# Substitutions in a minibinder against a plasmid mobilization protein

The starting design is a 63-residue minibinder with two helices and an arginine-rich tail, and it has no reliably modelled position on its target, a plasmid mobilization protein from Ruminococcus flavefaciens. All structures and outcomes here are computed, not measured in an assay.

Target sequence: MPERNRKRQVCLRLTDDEYTLFEKKCSESGLSKTDFLVSVLRNSTVKIYRIDEALRPLISELRHIGANINQLAYFSNIGQEQAVRDSIGTICTDHSRIMSEISEFLKKLRSAMDVR

Starting binder: MSEFIEKTLEELEEAMENPGSTLEDFAEVLEELIELLERHLRPFKRLKSSKAFRRRRRRRRRR

The two are predicted to dock like this:
Amino acid sequence: MPERNRKRQVCLRLTDDEYTLFEKKCSESGLSKTDFLVSVLRNSTVKIYRIDEALRPLISELRHIGANINQLAYFSNIGQEQAVRDSIGTICTDHSRIMSEISEFLKKLRSAMDVR
Amino acid sequence: MSEFIEKTLEELEEAMENPGSTLEDFAEVLEELIELLERHLRPFKRLKSSKAFRRRRRRRRRR
């Protein structure tokens, strides 16, 4: 139970099916209705529009890297050593940049979860 | 080859479309992506270092 008094009130209307689901999730979690909603809000994608803005470009770059990895595997399998050598430097540089971007985004997500 | 990466990206996109997704759901998928990327590129990073060393030796001027 929170130690502080909760002063703000919100009223919701749910369909019968929605209410049944809500009660089921609260029961399964062992949380009060309020604690369950607060837990969902803290762990939900409250920044859905910002998550889409951040993740879609990253997904596009990751697909490009995936294609380059497939091309490297192809060149390696047919013995095109020079093509592998020429391509791998750029791919490693792009990979390192994208890994840093993902890691920074992960830091933001874990900070928003407020579990420290 | 990156079929596992593509599948994981589809999971990420699906989570982005699902309003019930949690921040932990996204973090778990992103951590899996990082692991997959590291594993798939590790052999090629080692190859790059070896080939760079060989190229420098060939370009070396003799005294």

Residues belong to the binder unless marked as the target's.

## Trial 1

What does Phe44Tyr, in helix 2, do to the starting design?

Prediction: It is harmful. Neither version docks convincingly, so no contact explains the cost of the added hydroxyl.

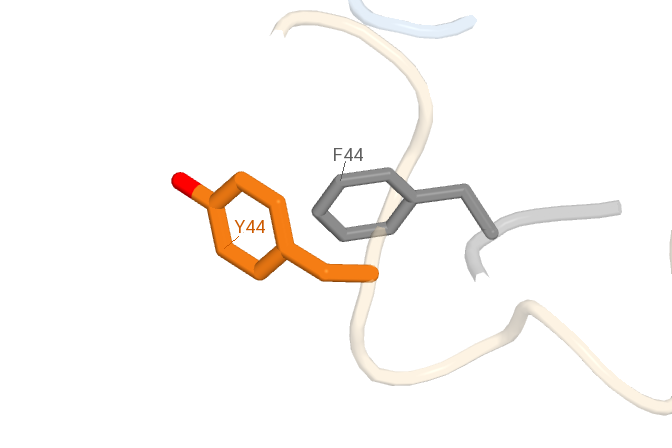
Phe44Tyr, with the old binder overlaid on the new pose, is shown with the old side chain gray and the new orange; target residues, blue elsewhere, are too distant to draw. These views use one predicted model apiece and draw its polar contacts as dashes; the text goes by what most predictions agree on, which may be fewer bonds.

## Trial 2

How does Leu9Thr, in helix 1, fare?

Prediction: It is very helpful and becomes the running best. The binder now docks, with Thr9 against target Ile59 and Leu62. The shorter side chain may let the helix approach this hydrophobic patch where leucine would crowd it.

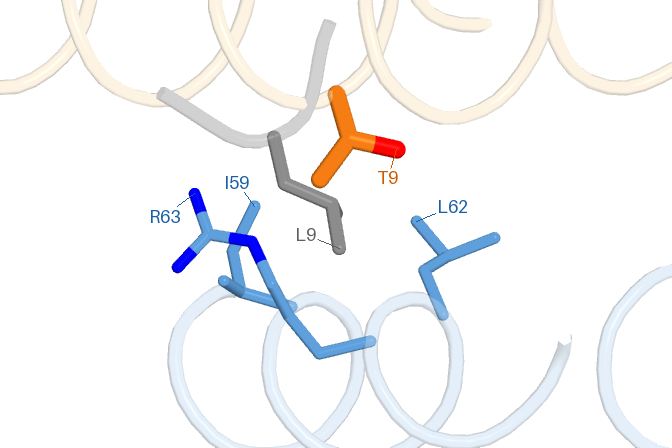
Leu9Thr is shown with target Ile59, Leu62 and Arg63.

## Trial 3

What follows from Leu47Ile in helix 2?

Prediction: The substitution is very harmful. Leu47 rests against target Ile88, and with isoleucine the docking becomes uncertain. Both are hydrophobic, so branching nearer the backbone may be the problem.

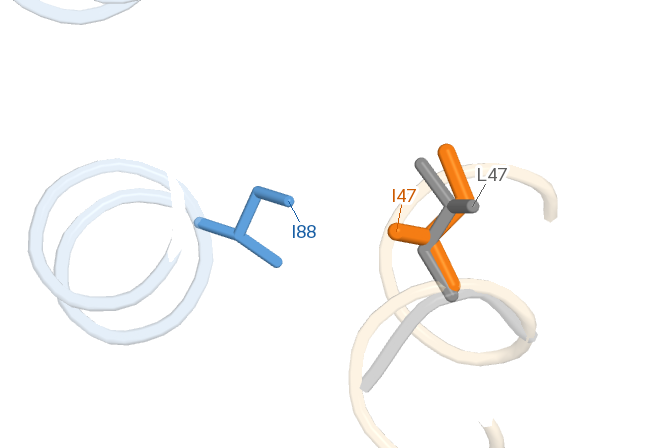
Leu47Ile is shown with target Ile88.

## Trial 4

What is the effect of Glu13Ala in helix 1?

Prediction: It does great harm. Glu13 forms a salt bridge with target Arg63, which alanine cannot make. The pose becomes unreliable, suggesting that this charge pair helps position the helix.

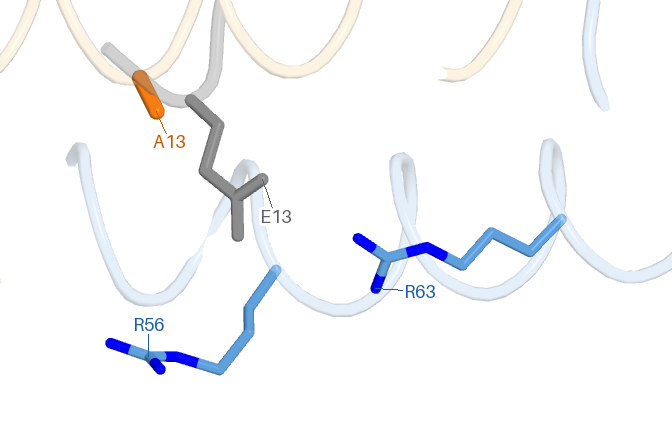
Glu13Ala is shown with target Arg56 and Arg63.

## Trial 5

How does the design respond to Phe53Tyr in helix 2?

Prediction: This is very harmful. Phe53 has no consistent target partner, so its contacts do not explain why the variant loses its defined placement.

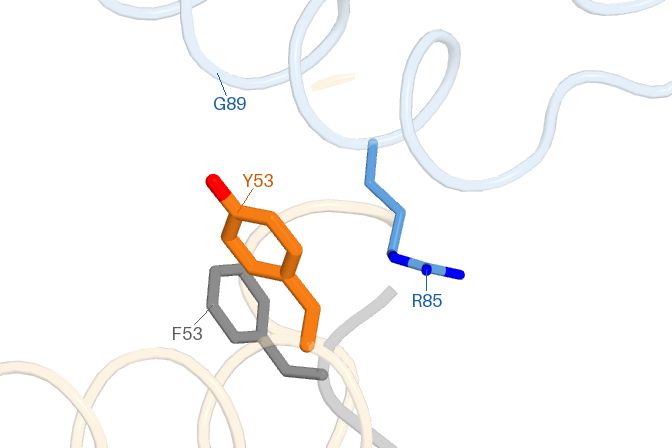
Phe53Tyr is shown with target Arg85 and Gly89.

## Trial 6

What does Ser2Ala/Leu37Ser/Arg56Ala do?

Prediction: The combination is harmful. In helix 2, Leu37 lies against target Leu62, His95 and Met99; serine keeps Met99 and hydrogen-bonds to His95 but loses Leu62. Ala2 newly meets target Gly66 and makes a backbone hydrogen bond to target Asn70, while Ala56 removes a like charge near target Arg85.

Ile5 picks up target Leu62, but Glu38, Leu41 and Phe44 each lose a contact. Looser packing along helix 2 may outweigh the gains.

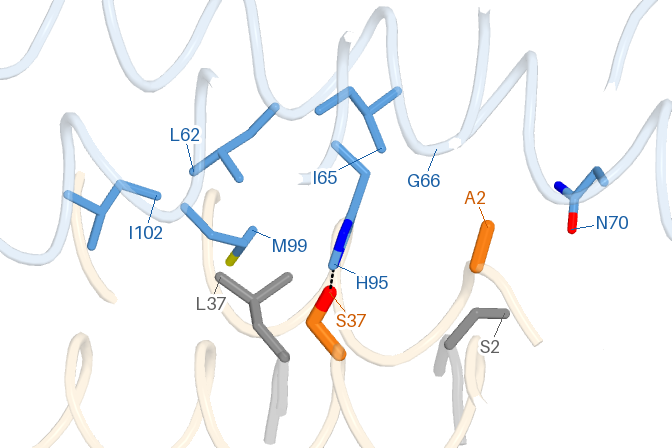
Leu37Ser and Ser2Ala are shown with target Leu62, Gly66, Asn70, His95 and Met99.

## Trial 7

How does Leu12Trp/Pro19Trp/Glu38Val compare with the running best?

Prediction: Together they are very harmful. Leu12 touches target Leu55 and Ile59, Glu38 touches target Met99, and the loop's Pro19 has no regular partner. The variant docks unreliably, perhaps because Trp12 is too bulky, though any of the three could be responsible.

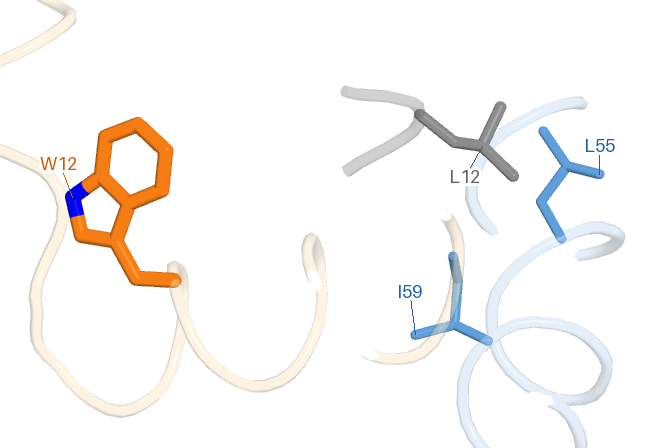
Leu12Trp is overlaid on the earlier pose with target Leu55 and Ile59.

## Trial 8

What happens with Glu38Phe in helix 2?

Prediction: Great harm results. Glu38 leans on target Met99, and the ring leaves the binder without a clear placement. A hydrophobic partner evidently does not guarantee a fit; this spot may need a flexible, polar side chain.

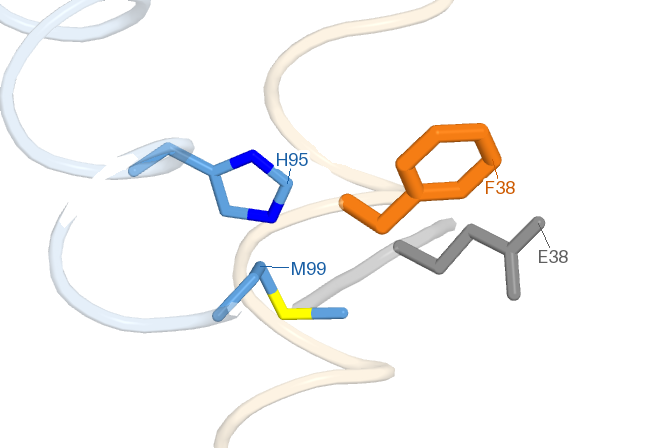
Glu38Phe is shown with target His95 and Met99.

## Trial 9

What does Glu24Leu do near the start of helix 2?

Prediction: It is very harmful. Glu24 contacts target Met113, yet leucine unsettles the docking. That contact does not explain the loss, although an acidic residue can stabilize the start of a helix.

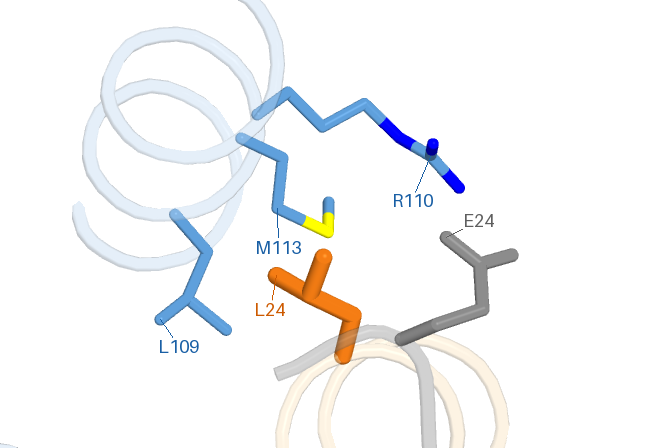
Glu24Leu is overlaid on the earlier pose with target Leu109, Arg110 and Met113.

## Trial 10

What comes of Leu12Ile/Ala27Tyr/Glu31Tyr?

Prediction: The set is very harmful. Leu12 meets target Leu55 and Ile59, Ala27 grazes the target between Leu106 and Met113, and Glu31 touches target Leu106 while pairing with target Arg110. No dependable pose remains. The missing salt bridge and two added rings are plausible causes, but neither is isolated.

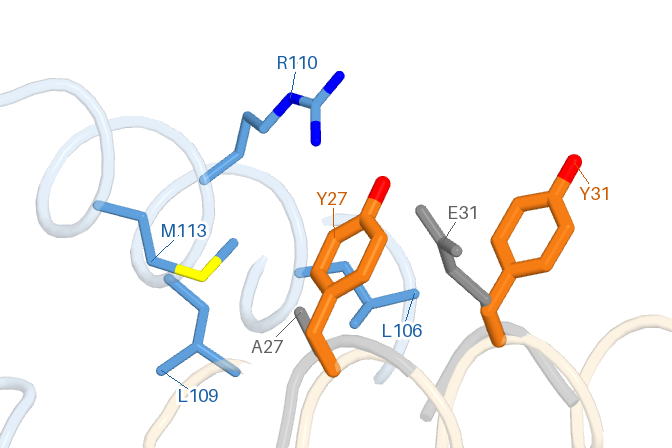
Ala27Tyr and Glu31Tyr are shown with target Leu106, Leu109, Arg110 and Met113.

## Trial 11

How does Phe26His/Leu37Glu/Arg55Thr fare?

Prediction: These helix 2 substitutions do great harm, and docking becomes uncertain. Thr55 removes a like charge near target Arg85. However, Phe26 covers target Ile51 and Leu55, and Leu37 covers target Leu62, His95 and Met99. Polar replacements probably suit these largely hydrophobic surfaces poorly.

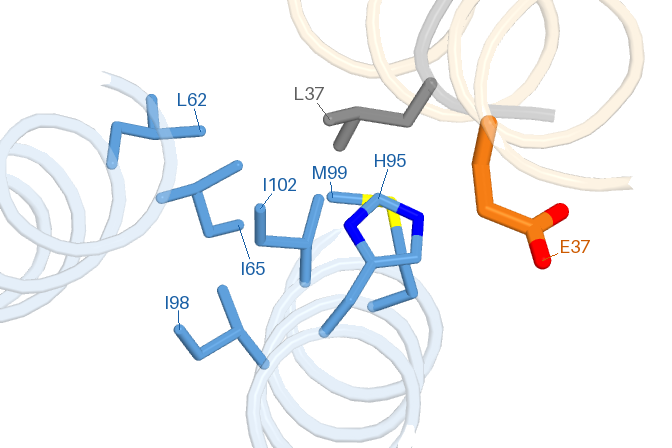
Leu37Glu is shown with target Leu62, His95, Ile98 and Met99.

## Trial 12

What is the effect of Leu33Met in helix 2?

Prediction: It is very harmful. Leu33 sits against target Leu62, and the methionine variant has no trustworthy pose. Its unbranched, more flexible chain may fill this space less well.

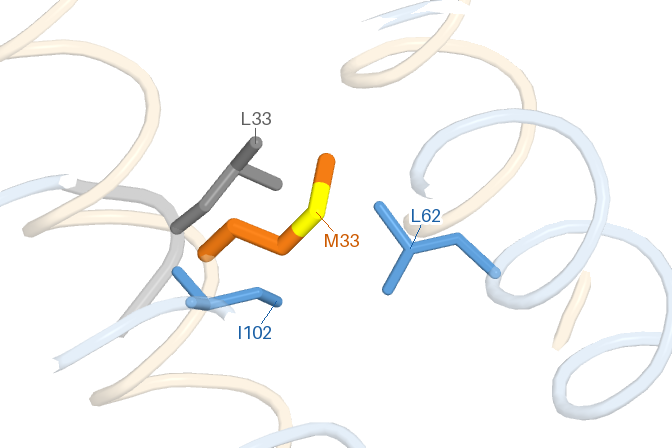
Leu33Met is shown with target Leu62 and Ile102.

## Trial 13

What does Glu10Gln/Glu13Trp/Glu24Phe do?

Prediction: This combination is very harmful and leaves the placement unresolved. Glu10 brushes target Arg63, Glu13 forms a salt bridge with it, and Glu24 meets target Met113. The result agrees with trials 4 and 9, where replacing Glu13 or Glu24 alone is costly.

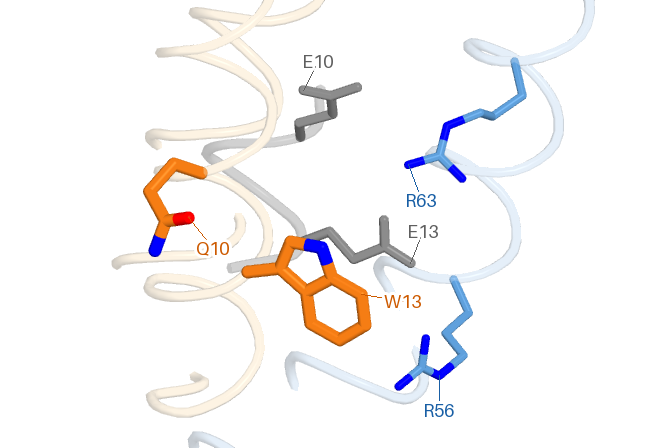
Glu13Trp and Glu10Gln are overlaid on the earlier pose with target Arg56 and Arg63.

## Trial 14

How does Ala27Glu/Ile34Leu/Pro43Tyr, all in helix 2, fare?

Prediction: The set is helpful and becomes the running best, retaining Thr9. Where Ala27 only grazes the surface, glutamate lies against target Leu106 and Arg110 and forms a salt bridge with the arginine. Leu34 keeps target Ile102 and trades Ser103 for the more hydrophobic Met99. Position 43 has no consistent partner either way, though removing proline may regularize the helix.

Leu23, Leu41 and Lys48 also gain contacts with target Leu109, Met99 and Ile88, respectively. The helix seems better seated, but no single substitution can take the credit.

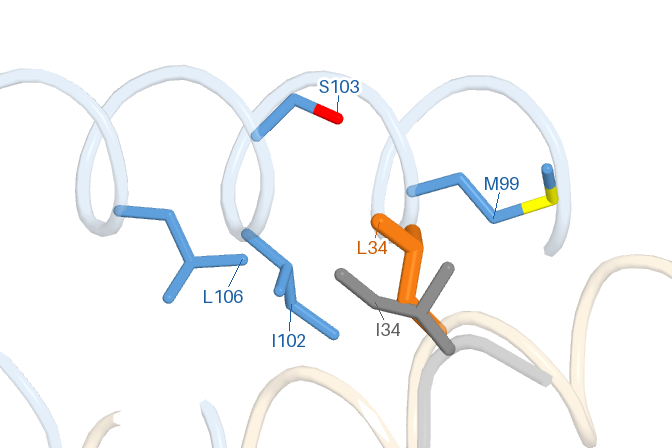
Ile34Leu is shown with target Met99, Ile102, Ser103 and Leu106.

## Trial 15

What follows from Met16Val/Leu37Gln/Arg56Ala?

Prediction: Harm is the result. In helix 1, Met16 spans target Asp52, Leu55, Arg56 and Ile59, while valine reaches only the first two. Gln37 keeps target His95 and Met99 but exchanges Leu62 for Ile98, and Ala56 just skims target Glu81. Reduced hydrophobic coverage may outweigh two gains: Glu17 pairing with target Arg56, and Phe53 meeting target Arg85.

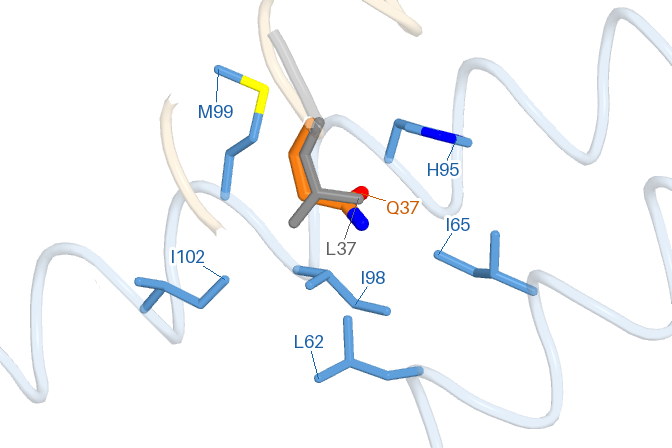
Leu37Gln is shown with target Leu62, His95, Ile98 and Met99.

## Trial 16

What does Phe53Tyr do in the present running best?

Prediction: It is harmless, changing little, and is not carried forward. Neither ring engages the target consistently. The contrast with trial 5 shows that a substitution's effect can depend on the surrounding sequence.

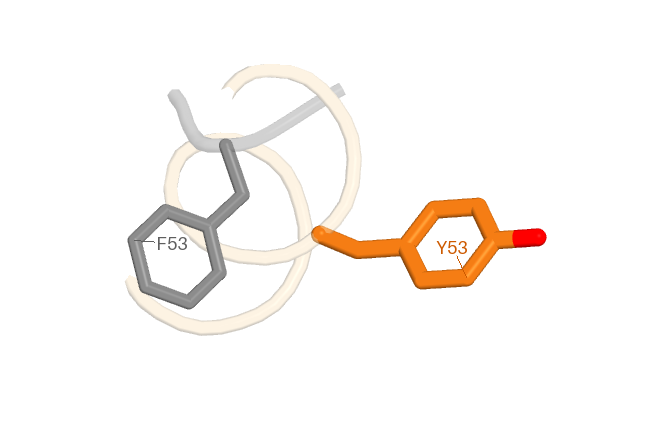
Phe53Tyr is shown with the old binder overlaid on the new pose and no target residue close enough to draw.

## Trial 17

How does the design respond to Met16Glu/Phe26Leu/Leu30Phe?

Prediction: They are very harmful together. Glu16 forms a salt bridge with target Arg56 and keeps Leu55, but loses Asp52 and Ile59. Leu26 keeps target Ile51 and loses Leu55. Phe30 adds target Leu55 and Leu58 to its existing partners Ile102, Phe105 and Leu106.

Meanwhile, Thr9 leaves target Ile59 and Leu62, and Glu31 leaves target Leu106. The repacking may shift the helices, so local gains come at a wider cost.

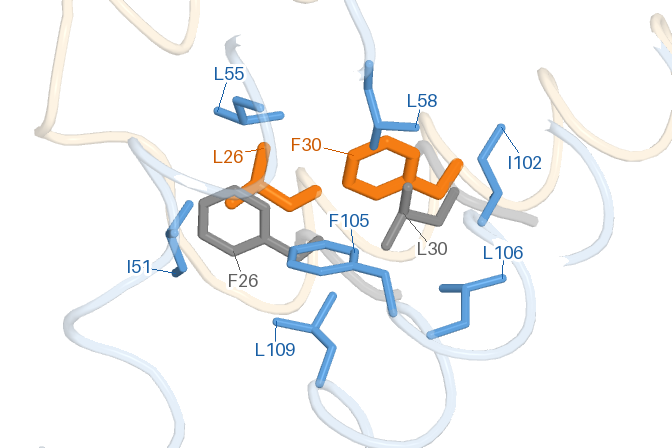
Leu30Phe and Phe26Leu are shown with target Ile51, Leu55, Leu58, Ile102, Phe105 and Leu106.

## Trial 18

What happens with Ser21Tyr in the loop?

Prediction: It is harmful. Neither residue holds a target contact, and Phe44 even gains one with target His95, so the contacts leave this outcome unexplained.

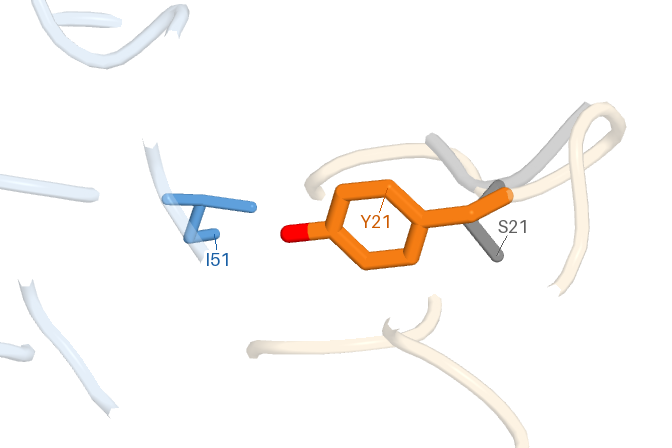
Ser21Tyr is shown with target Ile51.

## Trial 19

What is the effect of Arg55Ala in helix 2?

Prediction: The substitution is harmless, leaving the design about level, and is not kept. Arg55's salt bridge with target Glu81 disappears, suggesting that this peripheral pair contributes little.

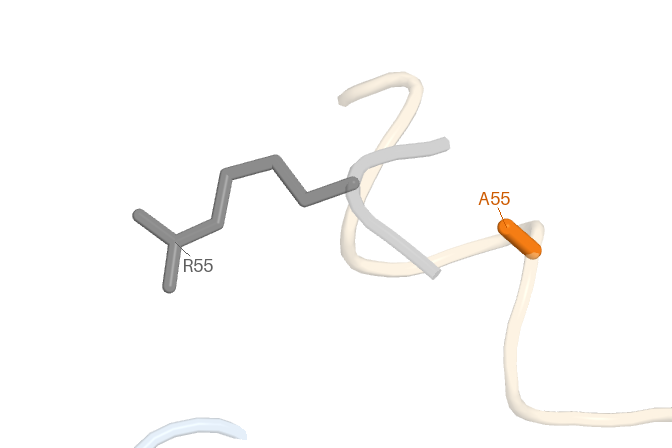
Arg55Ala is shown with the old binder overlaid on the new pose and no target residue close enough to draw.

## What this target wants from a binder

The overall best is the trial 14 design, carrying Leu9Thr/Ala27Glu/Ile34Leu/Pro43Tyr. It is predicted to be far better than the start, with a confidently modelled interface.

Final binder: MSEFIEKTTEELEEAMENPGSTLEDFEEVLEELLELLERHLRYFKRLKSSKAFRRRRRRRRRR

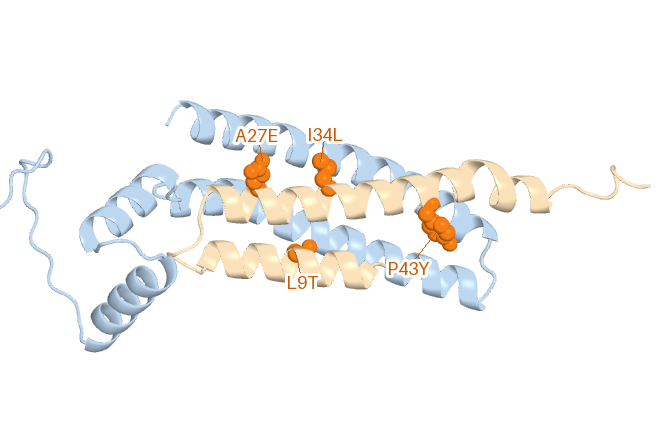
The final complex shows the target in pale blue, the binder in pale orange and the substituted side chains as orange spheres.

The predictions favor two helices laid along a largely hydrophobic, helical surface. Helix 1 uses compact Thr9 against target Ile59 and Leu62, with Leu12 and the long Met16 also covering Ile59. In helix 2, Phe26 meets target Ile51 and Leu55, and leucines 30, 33, 34 and 37 cover target Leu62, Met99, Ile102, Phe105 and Leu106. Leu41, Phe44 and Leu47 extend the interface toward target Cys92, Ile91 and Ile88.

They also favor acidic side chains around this core: Glu13 facing target Arg63, and Glu27 and Glu31 facing target Arg110. Glu24 and Glu38 are preferred over the hydrophobic replacements tried, whereas Arg55 appears dispensable.

The predictions argue against removing the charge at 13 or reshaping Leu33 and Leu47, even conservatively. Polar residues at 37 and shorter or charged ones at 16 also look unfavorable, although they appear only in combinations. Throughout, a new contact is worth little if it costs the surrounding hydrophobic fit.